User: Which surface of the type II toxin-antitoxin RelE/ParE family toxin from Nostoc sp. does this antibody Fv cover?

Target, possibly a single domain: MNTQYLTSFLKDIKALKSTPHFESIKVLAFEEIPNTLSFTEITNIKKLKGYDNAYRIKIGNYRIGIIFDGETIIF

Starting Fv: VH: QVHLVQSGAEVKEPGSSVTVSCKASGGIFRLFRISWVRQAPGQGLEWMGGILIIVEWKTSAQRFQGRVTFTADESTTTVYMDLSSLRSDDTAVYYCARTMQKLNIYGVLQLLGGLESWGQGTLVTVSS VL: EIVMTQSPATLSLSSGERATLSCRASRSVSSWLAWYQQKPGQAPRLLIYDASSRATGFSARFAGSGSGTEFTLTISSLQSEDSAIYYCQQSYSLLPLTFGQGTKVEIK

Predicted complex (target, then binder):
Amino acid sequence: MNTQYLTSFLKDIKALKSTPHFESIKVLAFEEIPNTLSFTEITNIKKLKGYDNAYRIKIGNYRIGIIFDGETIIF
Amino acid sequence: QVHLVQSGAEVKEPGSSVTVSCKASGGIFRLFRISWVRQAPGQGLEWMGGILIIVEWKTSAQRFQGRVTFTADESTTTVYMDLSSLRSDDTAVYYCARTMQKLNIYGVLQLLGGLESWGQGTLVTVSS
Amino acid sequence: EIVMTQSPATLSLSSGERATLSCRASRSVSSWLAWYQQKPGQAPRLLIYDASSRATGFSARFAGSGSGTEFTLTISSLQSEDSAIYYCQQSYSLLPLTFGQGTKVEIK
């Protein structure tokens, strides 16, 4: 999957440096999702109400917001 | 315009370690992804790994896992590559290079596949 | 790992001739292919990205084409300063990024 990243998302990850979820969020964002072949293969994902292309991915107690435009995932 | 300047040549004994530094100027250093590529004498290019600085996302090619470490110091805008347990076939020129990127007006960062800015290279010679 | 194979190993041509360099991927890399120029004693220099987009500072004589597994770099009228080794590199698979073994272009 083609991925792009909001600088605010990158700063949010940096702020989680001392938490147990820091590594799993990094692995999701920079390894798992980019290596996924199609959007339909992404697990723990739900579409957000009232938005055409917004979704969230659940990791433990965290929810990661993404936008998918049919080709690119934007974190 | 991003510029990368590397530390000077090193001569090392087998079994020792080397640190190569890569100082960046220009651009927004914390948003860089810096890759390391080496070239043995008369040979082609080999990607070693890299670091996305702001989140400390580090990757290394499997053949270097356990021997290579990438770090960054934002205060000096410098990235470091540490390679341990050196052997004669580690003799090469080591390059740092910045991944091509675009940052739009909405603050969306796109990392492209090309390595746009290259350091001048650092010759590391491991005596046999 | 995606293996990148370049041909020919050496291309020796006269000034003004057209050079054609080939790069083949062991599986599809879409259009995520770069070309680099490296002169003796220098770092590589990004020449082409996204298979066909020319980097700043290179003449329109350089053109990249192809997608999937077959890629071509063409130099339409060789100049003496084009003597170098050219590498292709895929970024479809990020771990590891892989380079072709290089094509040496020589001017007779």

Expert: It covers the strand around Y5, the helical stretch from T7 to K14, and a second helical patch around K26 and F30. Antibody residues carry HC or LC, for heavy or light chain, numbered sequentially along each; all others are the target's. Every structure and binding effect here is predicted, not tested in a laboratory.

User: The first step makes HC W57F and HC L109Q. The tryptophan lies against K26 and F30, and the leucine's backbone hydrogen-bonds to Y5. What happens?

Expert: The variant is a poorer predicted binder. It has no reliable placement on the target, and either change could be responsible.

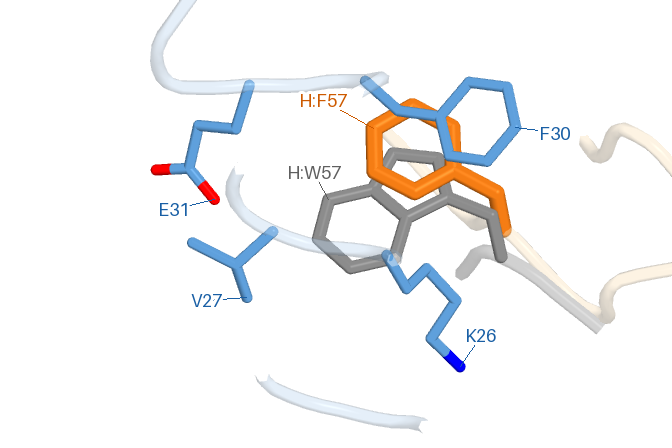
HC W57F near target K26, F30 and E31, with the old side chain gray, the new one orange and target residues blue. Each close-up shows one of several predicted models, with close polar atoms joined by dashes; only those that persist from model to model count as bonds in the text.

User: What about HC L109A with HC I54V, which shortens a side chain resting on L10?

Expert: This underperforms the start in silico, with no dependable pose. Both changes remove nonpolar bulk, which may loosen the fit.

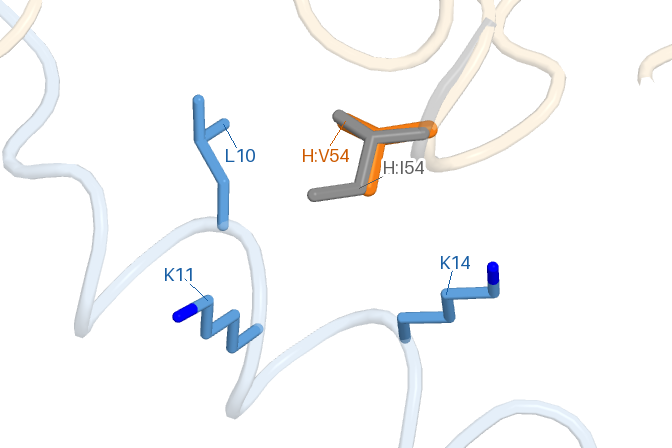
HC I54V beside target L10, K11 and K14.

User: Next come HC V55L and LC Y92F. The valine nestles among L10, I13, K26 and F30; the tyrosine grazes L37.

Expert: The pair is expected to hurt, and its placement is uncertain. The valine's niche may suit only a compact nonpolar group, though the LC change could also matter.

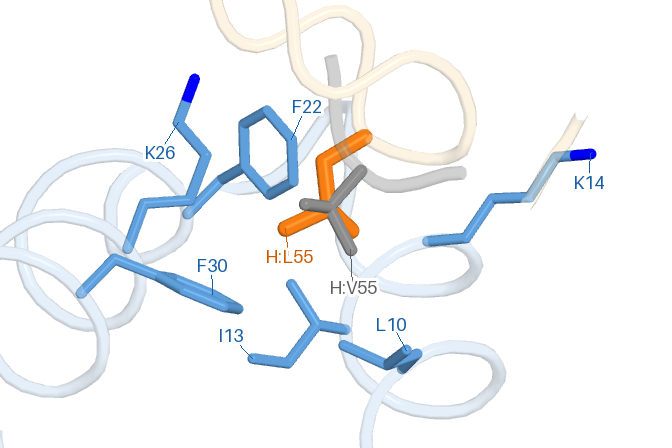
HC V55L among target L10, I13, K26 and F30.

User: And HC L31F, HC L52Y and HC G107A? The leucines touch T7 and F30 respectively, and the glycine bonds to T7, backbone to backbone.

Expert: They are inferior by the score, and the complex is unresolved. All three add bulk, so crowding is plausible.

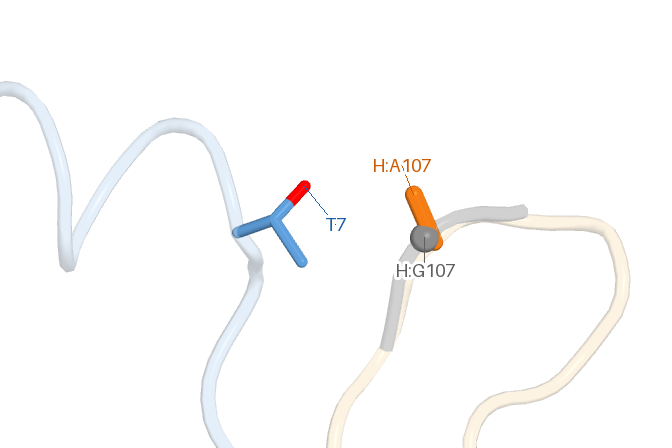
HC G107A next to target T7.

User: Suppose HC L31Q and HC I54Y replace the residues touching T7 and L10?

Expert: That gives a poorer predicted binder without a trustworthy pose. This helix may prefer aliphatic partners to polar or aromatic ones.

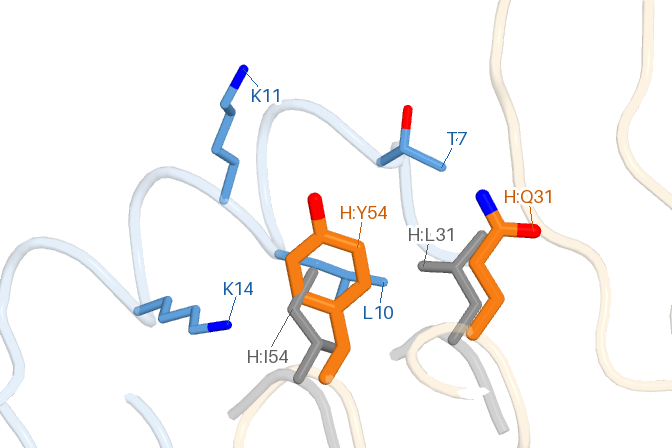
HC I54Y and HC L31Q near target T7, L10, K11 and K14.

User: How do HC L31W and HC L52A fare, at the contacts with T7 and F30?

Expert: They underperform in silico, leaving the docking unclear. Tryptophan may crowd T7, or alanine may leave F30 uncovered.

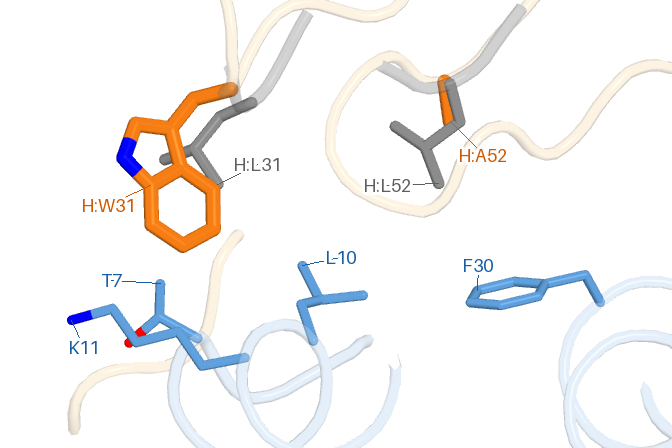
HC L31W and HC L52A with target T7, L10, K11 and F30.

User: Now HC L103F, HC Y106F and HC L109I, all in CDR-H3. The first two positions brush T7 and L6; the third bonds to Y5's backbone.

Expert: The set is expected to hurt. No firm pose emerges, so contacts cannot explain why.

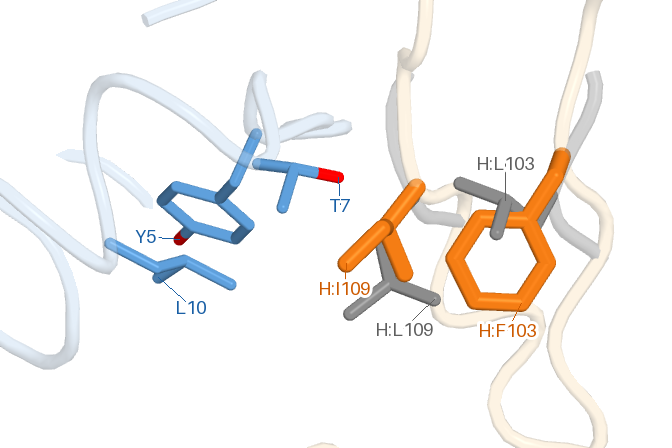
HC L109I and HC L103F near target Y5, T7 and L10.

User: What if HC L109I accompanies HC L52I instead, at the F30 contact?

Expert: Again the variant is inferior by the score, with no settled placement. Isoleucine branches closer to the backbone than leucine, so shape may matter at one or both sites. The start remains the running best.

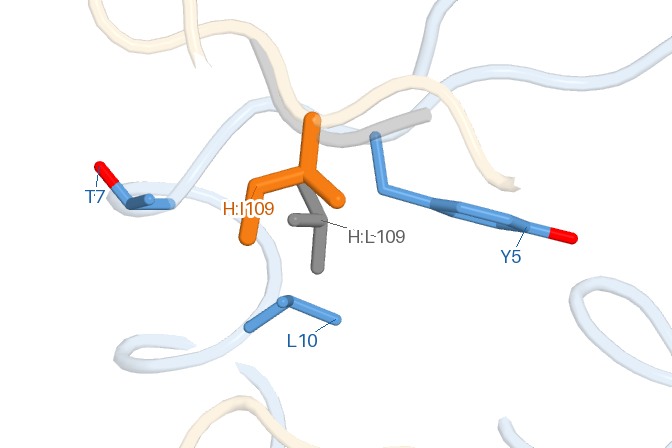
HC L109I beside target Y5, T7 and L10.

User: Consider HC W57Y, at the ring against K26 and F30, with HC L112R, where leucine has no lasting target contact.

Expert: This is a better predicted binder and becomes the running best. Tyrosine keeps both contacts and hydrogen-bonds to E31, which the earlier phenylalanine has no hydroxyl to do. Arginine bonds to the backbones of M1 and P34, while HC Q110 gains bonds to N2 and Q4. The added polar links probably help, though neither change is isolated.

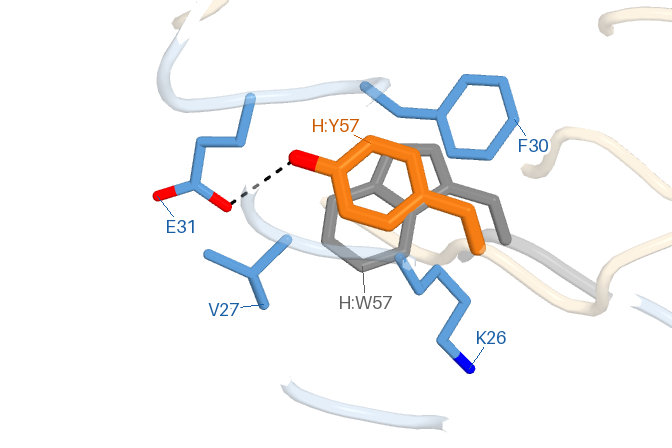
HC W57Y near target K26, F30 and E31.

User: On that design, what of HC V55D, HC G107D and LC L94T? The valine touches I13, K26 and F30, the glycine bonds to T7, and the leucine skims P34 and N35.

Expert: They are expected to hurt greatly, and no credible pose remains. Burying a charge in the valine's largely nonpolar niche is a likely cost, though the other changes may contribute.

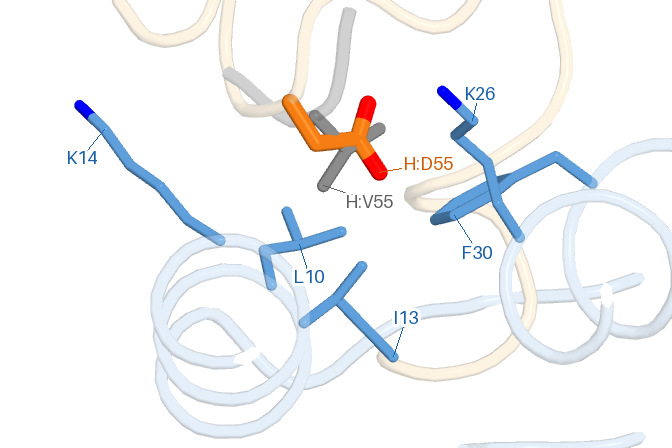
HC V55D, overlaid on the earlier pose, among target L10, I13, K26 and F30.

User: Another step combines HC R30E, HC Q110E and LC L95Q. The arginine sits near the like-charged K11, the glutamine bonds to N2 and Q4, and the leucine just reaches E31.

Expert: It outperforms the running best in silico, so all three carry forward. HC E30 forms a salt bridge with K14 as HC E74 loses its own. HC E110 keeps only Q4, and LC Q95 has no steady partner. CDR-H3 also rearranges, losing a backbone bond to T7 and gaining one to Y5. Replacing repulsion with attraction beside the lysines is a plausible reason for the gain.

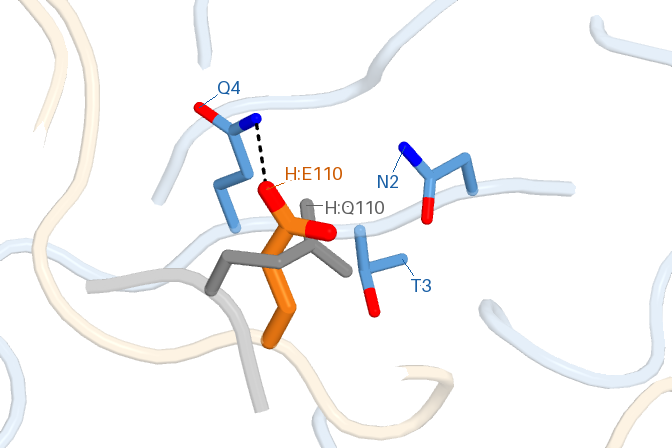
HC Q110E near target N2, T3 and Q4.

User: Then HC V108I, HC L111I and LC P96T? The valine touches T7 and bonds to Y5's backbone, the leucine meets Y5, F30 and P34, and the proline has no stable contact.

Expert: The result is superior by the score and becomes the running best. HC I108 lies against Q4, L6 and I74, HC I111 keeps Y5, and LC T96 stays unengaged. HC G107 regains T7, and LC L94 settles onto Y5 and F30. Other contacts lapse, but fuller cover of these nonpolar patches may outweigh them.

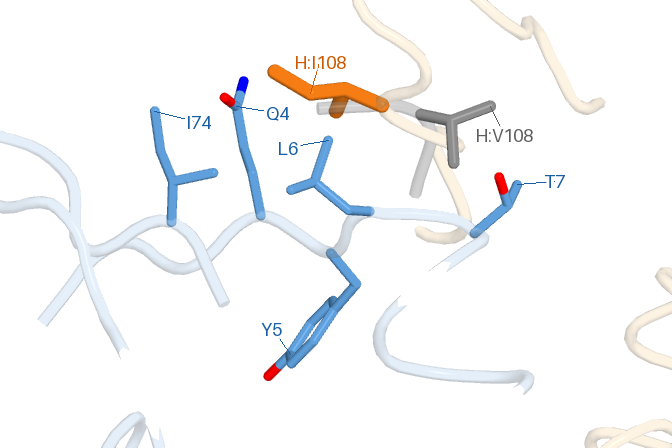
HC V108I with target Q4, Y5, L6, T7 and I74.

User: How about HC E30D and HC R112G? The glutamate pairs with K14, and the arginine now hydrogen-bonds to T3.

Expert: This is a much poorer predicted binder. Aspartate keeps the salt bridge, whereas glycine loses the T3 bonds, making the missing arginine the likelier cause. Contacts from HC Y57 to K26 and LC L94 to F30 also disappear.

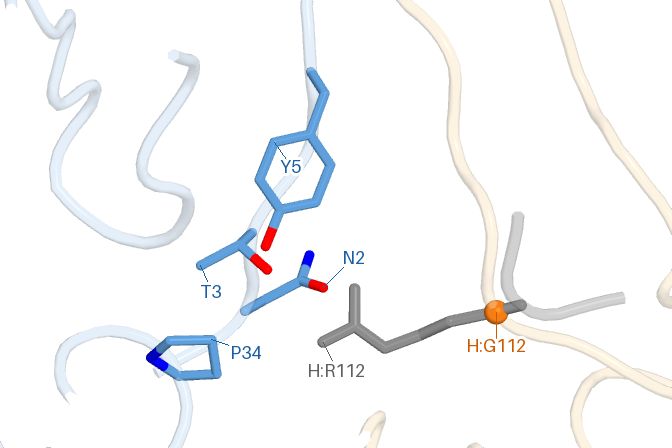
HC R112G near target N2, T3, Y5 and P34.

User: And HC L52S, HC L103V and HC I108M? The old residues touch, respectively, F30, the edge of T7, and the patch of Q4, L6 and I74.

Expert: They underperform badly in silico, with no convincing placement. Small, polar serine may cover F30 poorly, but the blame cannot be apportioned.

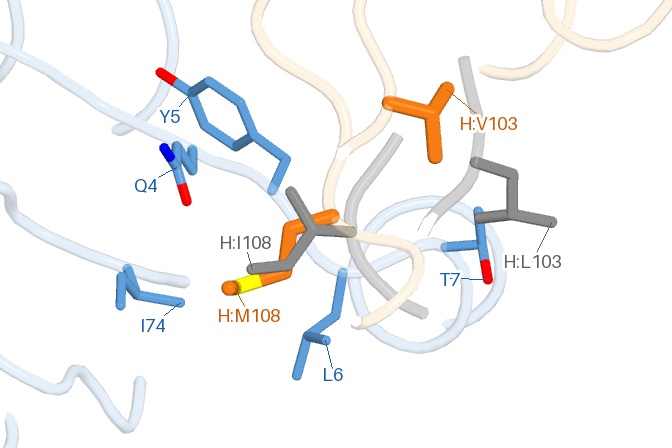
HC I108M and HC L103V near target Q4, L6, T7 and I74.

User: What about HC K102R and HC G114P, where neither old residue steadily touches the target?

Expert: The pair is expected to help and is kept. Neither new residue holds a target contact either. LC L94 gains P34, and LC Q95 trades E31 and N35 for F30's backbone, while HC Y57 loses K26. Proline might stiffen CDR-H3, but the contacts do not explain the gain.

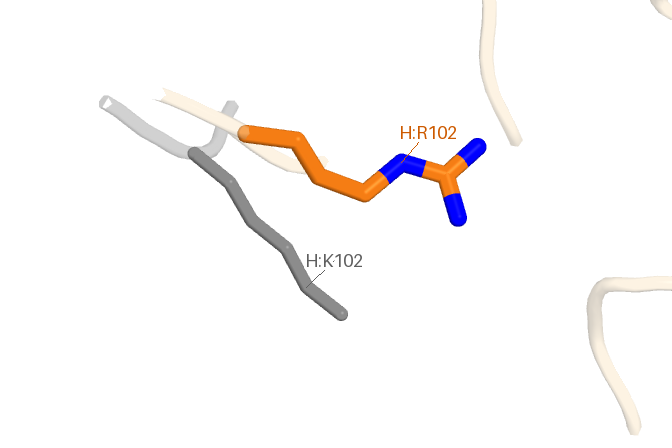
HC K102R, with no target residue close enough to draw.

User: Which design comes out on top, and what does this target want?

Expert: That latest one, a far better predicted binder than the start, with a confidently modelled interface.

Its sequence: VH: QVHLVQSGAEVKEPGSSVTVSCKASGGIFELFRISWVRQAPGQGLEWMGGILIIVEYKTSAQRFQGRVTFTADESTTTVYMDLSSLRSDDTAVYYCARTMQRLNIYGILEIRGPLESWGQGTLVTVSS VL: EIVMTQSPATLSLSSGERATLSCRASRSVSSWLAWYQQKPGQAPRLLIYDASSRATGFSARFAGSGSGTEFTLTISSLQSEDSAIYYCQQSYSLQTLTFGQGTKVEIK

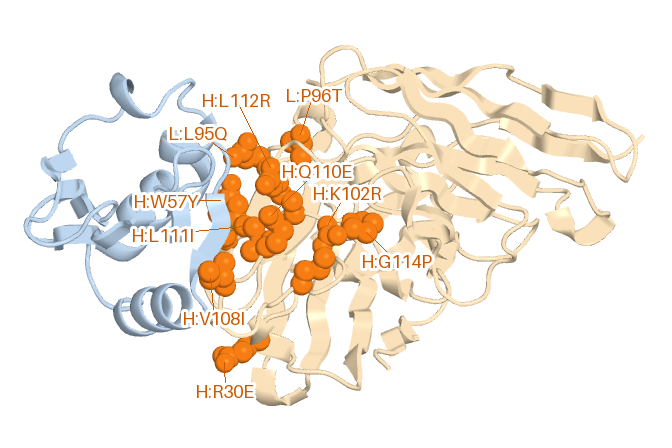
The whole final complex, with the target pale blue, the binder pale orange and side chains that differ from the start as orange spheres.

The predictions favor aliphatic side chains on the helices: HC L31 on T7, HC I54 and HC V55 around L10, and HC L52 on F30. They favor acids facing the lysines, HC E30 and HC E74 at K14 and HC E56 at K17, plus a hydroxyl-bearing ring, HC Y57, spanning F30 and E31.

Near the N-terminal strand, HC G107 and HC L109 supply backbone bonds to T7 and Y5. Nonpolar HC I108 covers L6 and I74, while HC I111 and LC L94 cover Y5 and F30. Polar HC E110 and HC R112 bond to Q4 and N2.

Because changes always come in groups, individual preferences remain inferences. The predictions argue against replacing HC L31, HC L52 or HC L109, and most strongly against combinations that put aspartate at HC 55 and HC 107, serine at HC 52, or glycine at HC 112.